# Interface mutations in a minibinder against a Pseudomonas phage tail assembly chaperone

The target is a phage tail assembly chaperone (TAC) family protein from Pseudomonas.

Target sequence: MELNIKSLDAAGAFVGLPVKKDIEWFSGGKKQKATVYIRLDSFQEMNRRWEDQGRGVDVFASRIAHGTCKKDGSPVFTVEDVLGTGATGRGPLCAQLTLALLDALNEVNGIKQDEAEKK

Starting binder: SREESRRRLRTFMNSIRVFFGPEAAEELLRLAREELGDDADDEEMFRFLNRLFFTGEFTEILRRVLERRARQ

Here is the predicted structure of the unmutated complex.
């Protein structure tokens, strides 16, 4: 293709808006449901995660906090919210919610198992 | 560096222990050694686990460990 805005747009070369995902998990003795929006990976978002990793920031909390948002694009979590280290007195996210969020993140931005083996 | 690779692996595994418990951490290490061989260094171990983290297999493994613990 010729490199121009129209051909790039048709090829899906621009990072789109956050993707709506409905998630479910069990906590408090019952099935919980929520809607979350997943930011598409961009060079900027991947670089932010890499910088956090280099500083020793928890990779799970970093991915969840930076990769999820509300419909309007504003954050749902800080890294501290996910880890339970903020001033609120809440603990970390429970395992089942953490898994549901990781599944949603991987469904949108993950790599396939066979592609992981190529590298 | 070897020290950096060891730190990254330790940090990753500590995060697993925080969110999913020590059995989950040991299972992931066991699977990594099974795939890479017993002589894999910390850099190889970290790269394998870090890439696995971005796949659906990662969460499947963790759910199986959590379900197994719930039956005990």
């Amino acid at each position: 293709m010729e490199l121009n805005i129209k051909s790039l747009d048709a090829a899906g070369a621009f990072v789109g808006l956050p993707v709506k995902k409905d998630i479910e998990w069990f906590s408090g003795g019952k099935k919980q449901k929520a809607t979350v929006y997943i930011r598409l990976d961009s060079f900027q978002e991947m670089n932010r995660r890499w910088e956090d990793q280099g500083r020793g920031v928890d990779v799970f909390a970093s991915r969840i906090a930076h990769g999820t948002c509300k419909k309007d694009g504003s954050p749902v979590f800080t890294v501290e919210d996910v880890l339970g280290t903020g001033a609120t007195g809440r603990g970390p996210l429970c395992a089942q919610l953490t898994l549901a969020l990781l599944d949603a993140l991987n469904e949108v931005n993950g790599i396939k198992q066979d592609e992981a083996e190529k590298k | 560096s070897r020290e950096e690779s060891r730190r990254r692996l330790r940090t990753f595994m500590n995060s697993i222990r925080v969110f999913f418990g020590p059995e989950a951490a040991e299972e992931l290490l066991r699977l990594a050694r099974e795939e890479l061989g017993d002589d894999a260094d910390d850099e190889e171990m970290f790269r394998f686990l870090n890439r696995l983290f971005f796949t659906g297999e990662f969460t499947e493994i963790l759910r199986r460990v959590l379900e197994r613990r719930a039956r005990q």

All structures and binding changes described here are computed predictions, not laboratory measurements.

## 1. Position 12

The first step changes F to M at position 12, in binder helix 1, where the ring rests against target V59 and F60. With this mutation, predicted affinity falls. No reliable bound structure emerges, so any explanation is tentative, but flexible methionine may fill the site less well than a flat ring. The starting design remains the template, the best design so far.

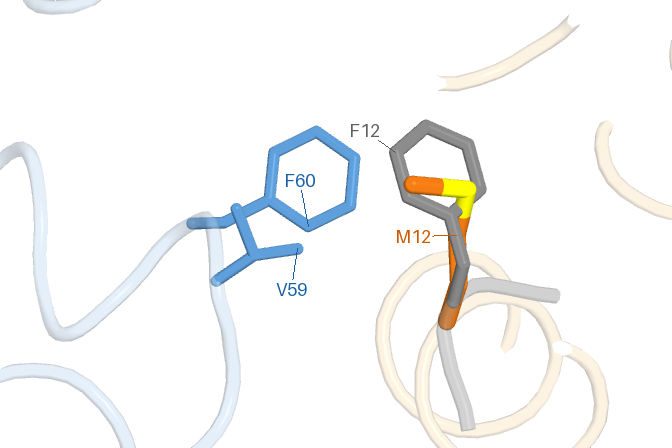
F to M at position 12 beside target V59 and F60, with the old side chain in gray, the new one in orange and target residues in blue. Each close-up shows one of several predicted models, with close polar atoms joined by dashes; a bond that most other predictions lack is treated as absent in the text.

## 2. Position 53

Consider F to H at position 53, in helix 3, where the ring contacts target F60, R63 and L102 and the backbone hydrogen-bonds to target N106. Predicted affinity is raised sharply. H53 keeps the F60 contact and hydrogen-bonds through its backbone to both R63 and N106, while binder L66 reaches target A95. A smaller, more polar ring may suit this border between hydrophobic and polar surface. The variant becomes the template.

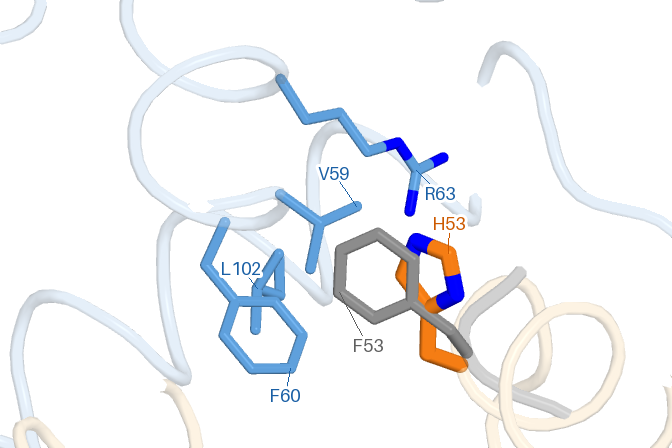
F to H at position 53, with target V59, F60, R63 and L102.

## 3. Positions 20 and 52

This step pairs F to M at position 20 with L to D at position 52. Binder F20 lies against target A95, T98 and L99, whereas L52 makes no stable contact. The predicted effect is strongly unfavorable, and no dependable complex is obtained. Aspartate may destabilize helix 3, but its effect cannot be separated from the loss of the ring.

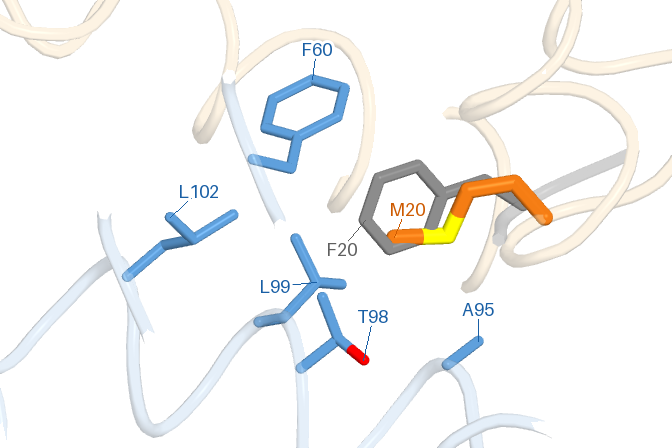
F to M at position 20, with target F60, A95, T98, L99 and L102.

## 4. Position 59

The mutation is T to A at position 59, in helix 4, where threonine touches target L99 and D103 and hydrogen-bonds to D103. The variant's affinity is estimated to be far below the template's. A59 only grazes both residues, and binder R63 loses its packing against L99. Threonine probably fits because it offers a methyl group to the leucine and a hydroxyl to the aspartate.

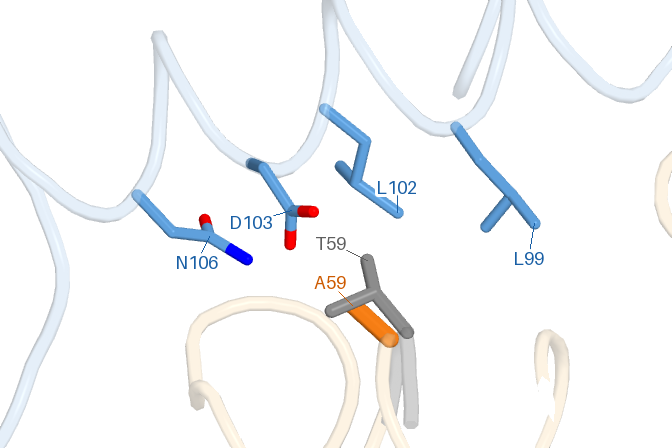
T to A at position 59, with target L99, L102, D103 and N106.

## 5. Positions 19, 58 and 59

The mutations are F to V at position 19, F to V at position 58 and T to K at position 59. Binder F19 spans target F60, V82, L83, P92 and T98; F58 also meets F60, and T59 bonds to D103. Together they seem to hurt predicted binding badly, leaving the binder's placement uncertain. Valines probably cannot cover the same hydrophobic surface, and the threonine hydroxyl is lost as well.

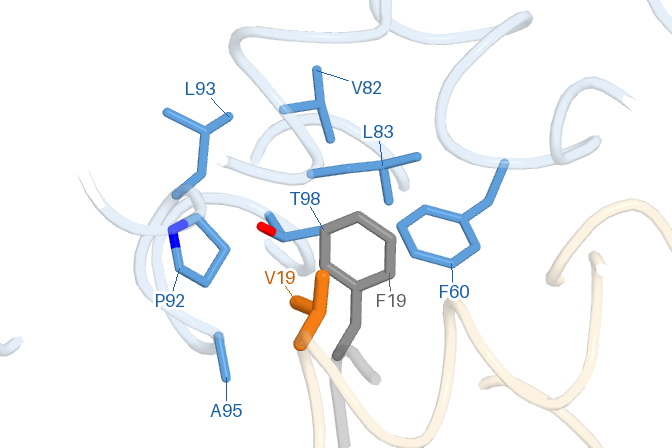
F to V at position 19, with target F60, V82, L83, P92, L93, A95 and T98.

## 6. Positions 52, 62 and 66

This step makes L to M at position 52, L to Y at position 62 and L to D at position 66. Binder L62 contacts target L99, L66 contacts A95, and L52 has no steady partner. According to the model, the set likely diminishes binding greatly. Y62 reaches target F60 and L102, and D66 bonds to Q96, but binder H53 and T55 lose their backbone bonds to N106. Added bulk and charge may shift the binder out of register.

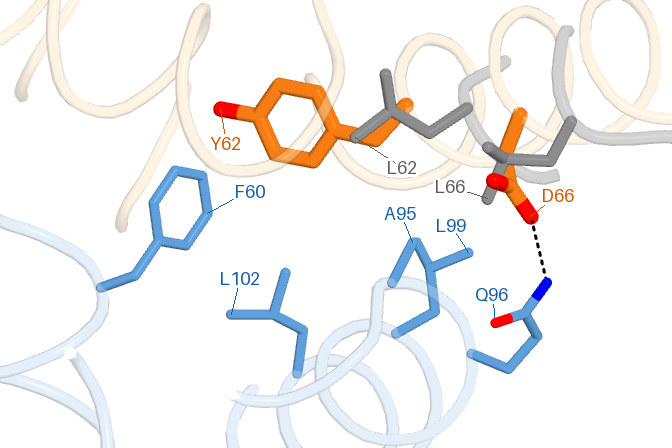
L to D at position 66 and L to Y at position 62, with target F60, A95, Q96, L99 and L102.

## 7. Positions 12 and 16

The binder is modified by F to R at position 12 and I to F at position 16. Both original residues touch target F60, and F12 also touches V59. Predicted affinity falls steeply, with no trustworthy pose. Arginine brings charge to a hydrophobic site, and the larger residue at 16 may crowd it.

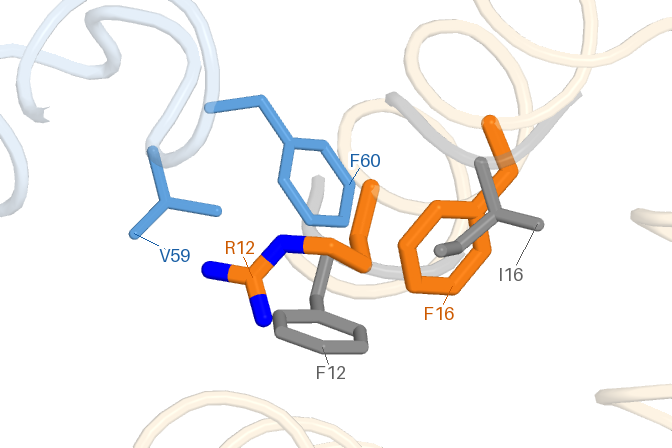
F to R at position 12 and I to F at position 16, with target V59 and F60.

## 8. Positions 15, 63 and 66

Consider S to P at position 15, R to K at position 63 and L to V at position 66. Binder S15 hydrogen-bonds to target D58, binder R63 forms a salt bridge with D103, and L66 meets A95. Predicted affinity is lowered substantially, and the complex cannot be modelled with confidence. Proline is a plausible cause because it disrupts helices, although the other two mutations may contribute.

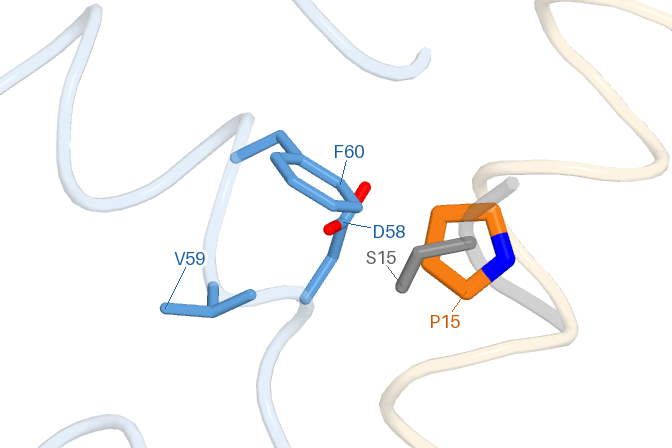
S to P at position 15, with target D58, V59 and F60.

## 9. Positions 20, 51 and 54

This step combines F to M at position 20, R to H at position 51 and F to T at position 54. Binder F20 contacts target A95, T98 and L99, and R51 only skims the target. F54 lies against target R63 and I111, sharing a backbone hydrogen bond with I111. The computed effect is highly unfavorable. M20 keeps all three contacts, H51 has no steady ones, and T54 loses both the firm packing and the bond. This suggests position 54 as the main cost, without isolating it.

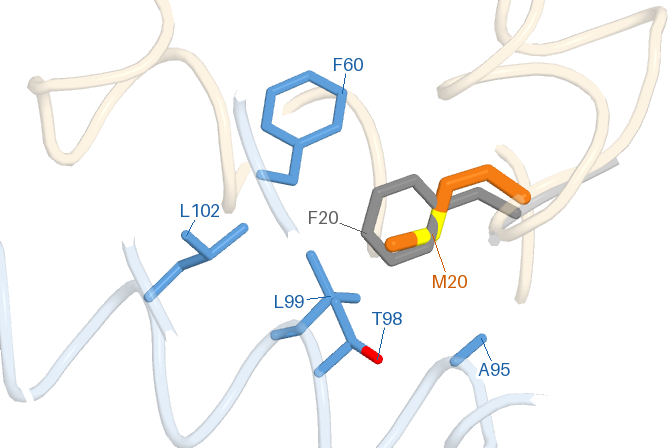
F to M at position 20, with target F60, A95, T98, L99 and L102.

## 10. Positions 46 and 50

The mutations are F to N at position 46 and N to W at position 50, both in helix 3. Binder F46 has no stable contact, and N50 only brushes target Q53 and V59. Affinity is estimated to be higher than the template's. Binder W50 packs against target R49, W50, Q53 and V59, while N46 hydrogen-bonds to Q53. Binder R8 also gains bonds to Q53 and the backbone of target W50. The broad indole ring probably fills underused space. Both mutations are carried forward.

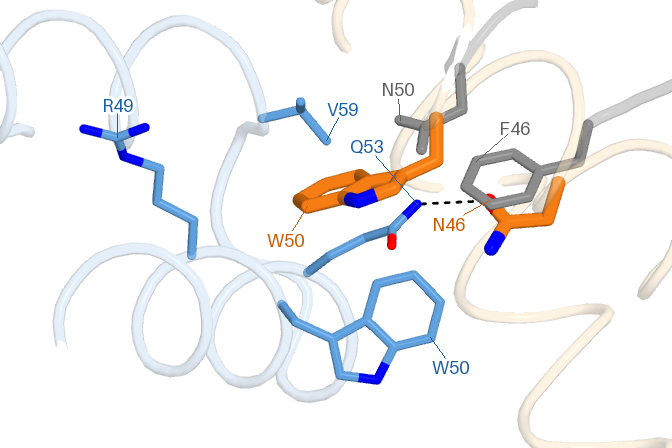
N to W at position 50 and F to N at position 46, with target R49, W50, Q53 and V59.

## 11. Position 50

Next is W to Q at position 50, replacing the ring that contacts target R49, W50, Q53 and V59. This seems to hurt predicted binding severely. Q50 makes only marginal contact with V59, and binder R8 loses the bonds gained in step 10, bonding instead to the backbone of target E51. Since N46 is still present, the comparison isolates the value of tryptophan, which appears to supply surface that small amides cannot.

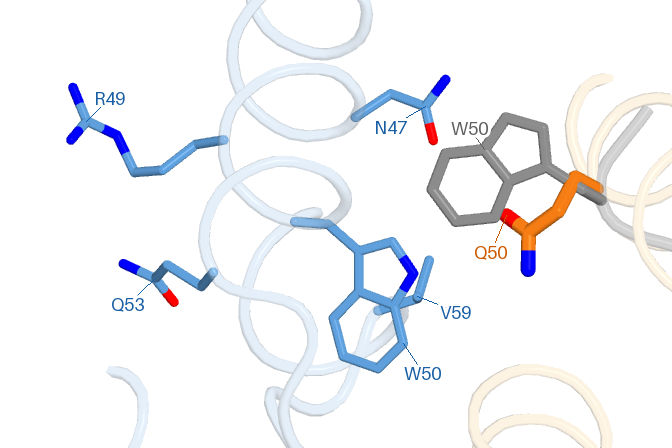
W to Q at position 50, with target N47, R49, W50, Q53 and V59.

## 12. Positions 18, 57 and 60

This step makes V to R at position 18, E to R at position 57 and E to K at position 60. Binder V18 touches target P92, E57 bonds to Q113 but sits near the like-charged E117, and E60 has no steady contact. The model indicates that the set likely enhances binding. R18 forms a salt bridge with target D58 and lies along L83 and P92. R57 only grazes Q113, and K60 still has no partner. The salt bridge and relief of repulsion may both help. All three mutations enter the template.

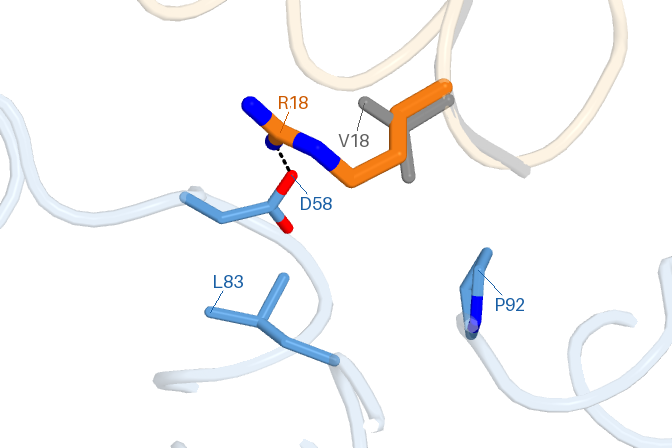
V to R at position 18, with target D58, L83 and P92.

## 13. Positions 11, 18 and 66

The binder is modified by T to A at position 11, R to Y at position 18 and L to Q at position 66. T11 contacts target Q53 and G56, R18 pairs with D58, and L66 meets A95. Predicted affinity falls. Y18 bonds to the backbone of target L83 but cannot form the salt bridge, while A11 and Q66 make little contact. These losses probably outweigh the new bond.

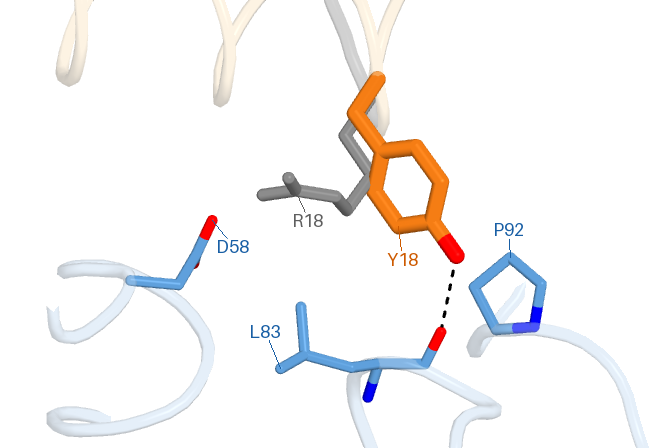
R to Y at position 18, with target D58, L83 and P92.

## 14. Positions 7 and 8

Consider R to M at position 7 and R to Y at position 8. Binder R7 scarcely reaches target G54, whereas R8 contacts target W50, Q53 and G54 and bonds to the W50 backbone. Predicted affinity is lowered greatly. M7 packs against G54 and Y8 against Q53 and G54, but the bonds from position 8 disappear. Tyrosine may lack the reach and hydrogen-bond donors this site needs.

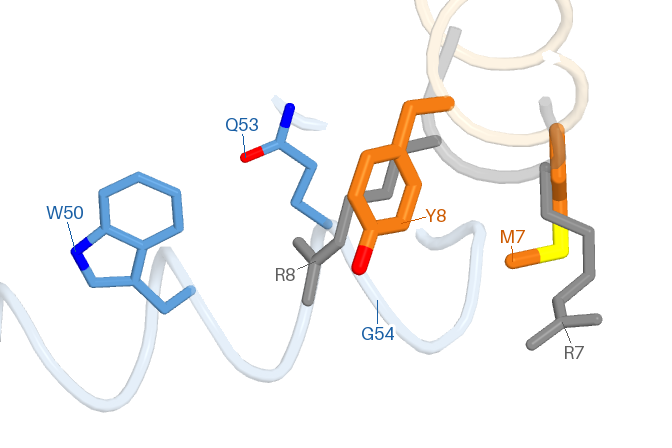
R to Y at position 8 and R to M at position 7, with target W50, Q53 and G54.

## 15. Positions 19, 51 and 58

The mutations are F to Y at position 19, R to Y at position 51 and F to Y at position 58. Binder F19 contacts target D58, F60, V82, L83, P92 and T98; R51 grazes I111, and F58 meets F60. The computed effect is strongly unfavorable. Y19 retains only D58 and F60, Y51 has no steady contact, and Y58 stays on F60. The hydroxyl at 19 may be poorly tolerated in this largely nonpolar pocket, though it is not tested alone.

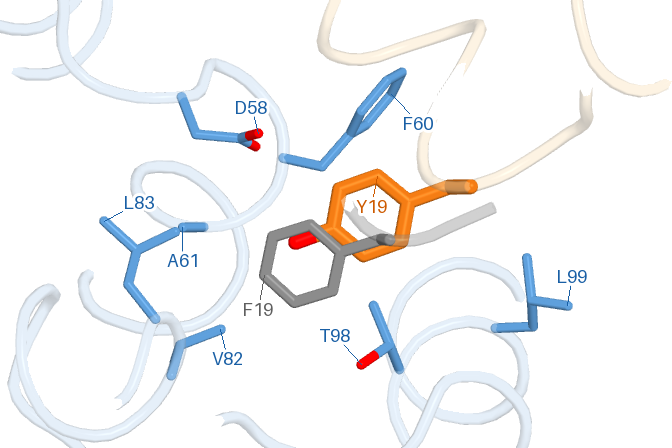
F to Y at position 19, with target D58, F60, A61, V82, L83, T98 and L99.

## 16. Positions 15 and 47

This step pairs S to A at position 15 with R to Y at position 47. Binder S15 touches target F60 and bonds to D58 and the V59 backbone, while R47 lies against target W50. Affinity is estimated to be lower than the template's. A15 keeps the F60 contact but loses both bonds, and Y47 has no stable partner. Either loss could account for the decline.

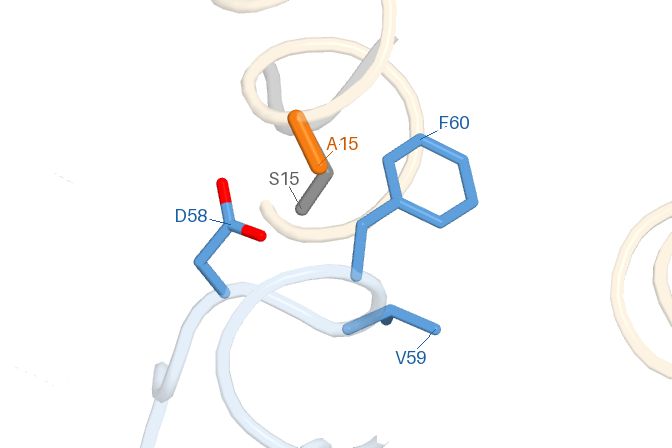
S to A at position 15, with target D58, V59 and F60.

## 17. Position 53

The mutation is H to F at position 53. Histidine contacts target V59 and F60, with backbone bonds to target R63 and N106. Restoring phenylalanine seems to hurt predicted binding. F53 keeps these interactions and adds packing against target R63 and L102, so the contacts do not explain the result. The preference for histidine nevertheless agrees with step 2.

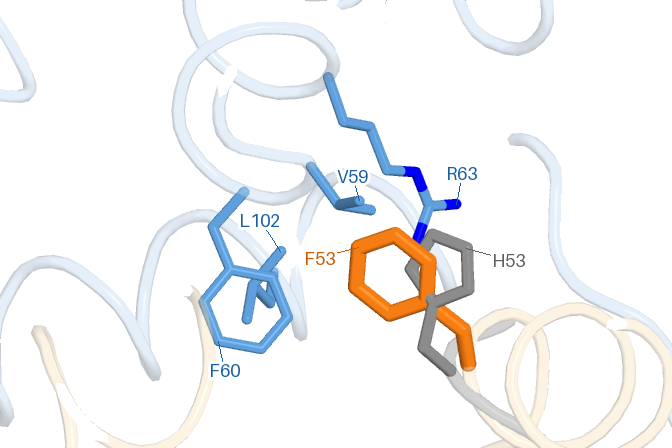
H to F at position 53, with target V59, F60, R63 and L102.

## 18. Positions 8 and 62

This step makes R to K at position 8 and L to R at position 62. Binder R8 engages target W50, Q53 and G54, and L62 rests on L99. By the model's account, the pair likely diminishes binding greatly. K8 keeps Q53 and G54 but loses target W50, while R62 still touches L99. Lysine may be unable to replace arginine's bonding geometry, and charge beside L99 may add a cost.

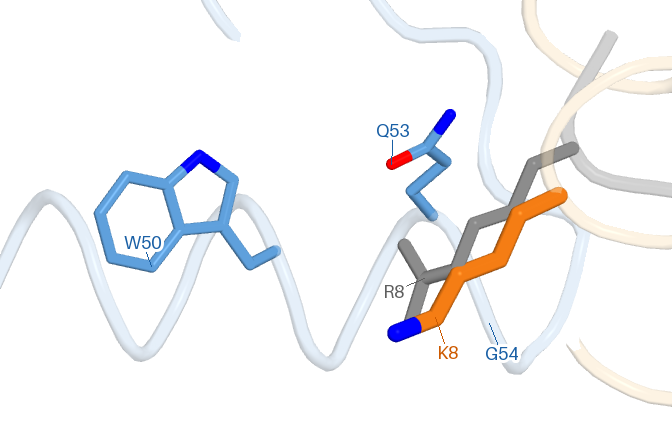
R to K at position 8, with target W50, Q53 and G54.

## Final design and target preferences

The best design is the template from step 12, which carries the mutations of steps 2, 10 and 12 and is predicted to bind far better than the starting binder.

Final binder: SREESRRRLRTFMNSIRRFFGPEAAEELLRLAREELGDDADDEEMNRFLWRLHFTGRFTKILRRVLERRARQ

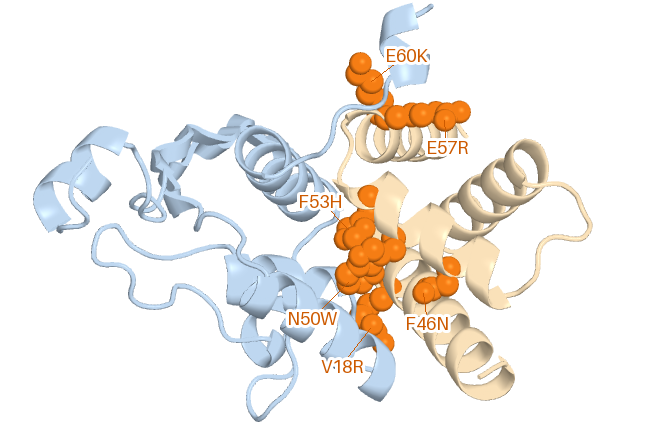
The final complex, with the target in pale blue, the binder in pale orange and side chains that differ from the start as orange spheres.

The predictions favor a hydrophobic center around target F60 and L99, built from binder F12, I16, F19, F20, F58 and L62. Single mutations support phenylalanine at 12, tryptophan at 50 against target R49, W50, Q53 and V59, histidine at 53, and threonine at 59 beside target D103.

At the rim, they favor well-placed polar groups: binder R8 at the target W50 backbone, S15 and R18 at D58, and R63 at D103, with F54 packed against target I111. These preferences are less certain because they come from combined mutations. The predictions argue against shrinking the aromatic anchors at 19, 50 and 54, adding charge or hydroxyls to the hydrophobic center, placing proline in helix 1, and giving up the rim's hydrogen bonds.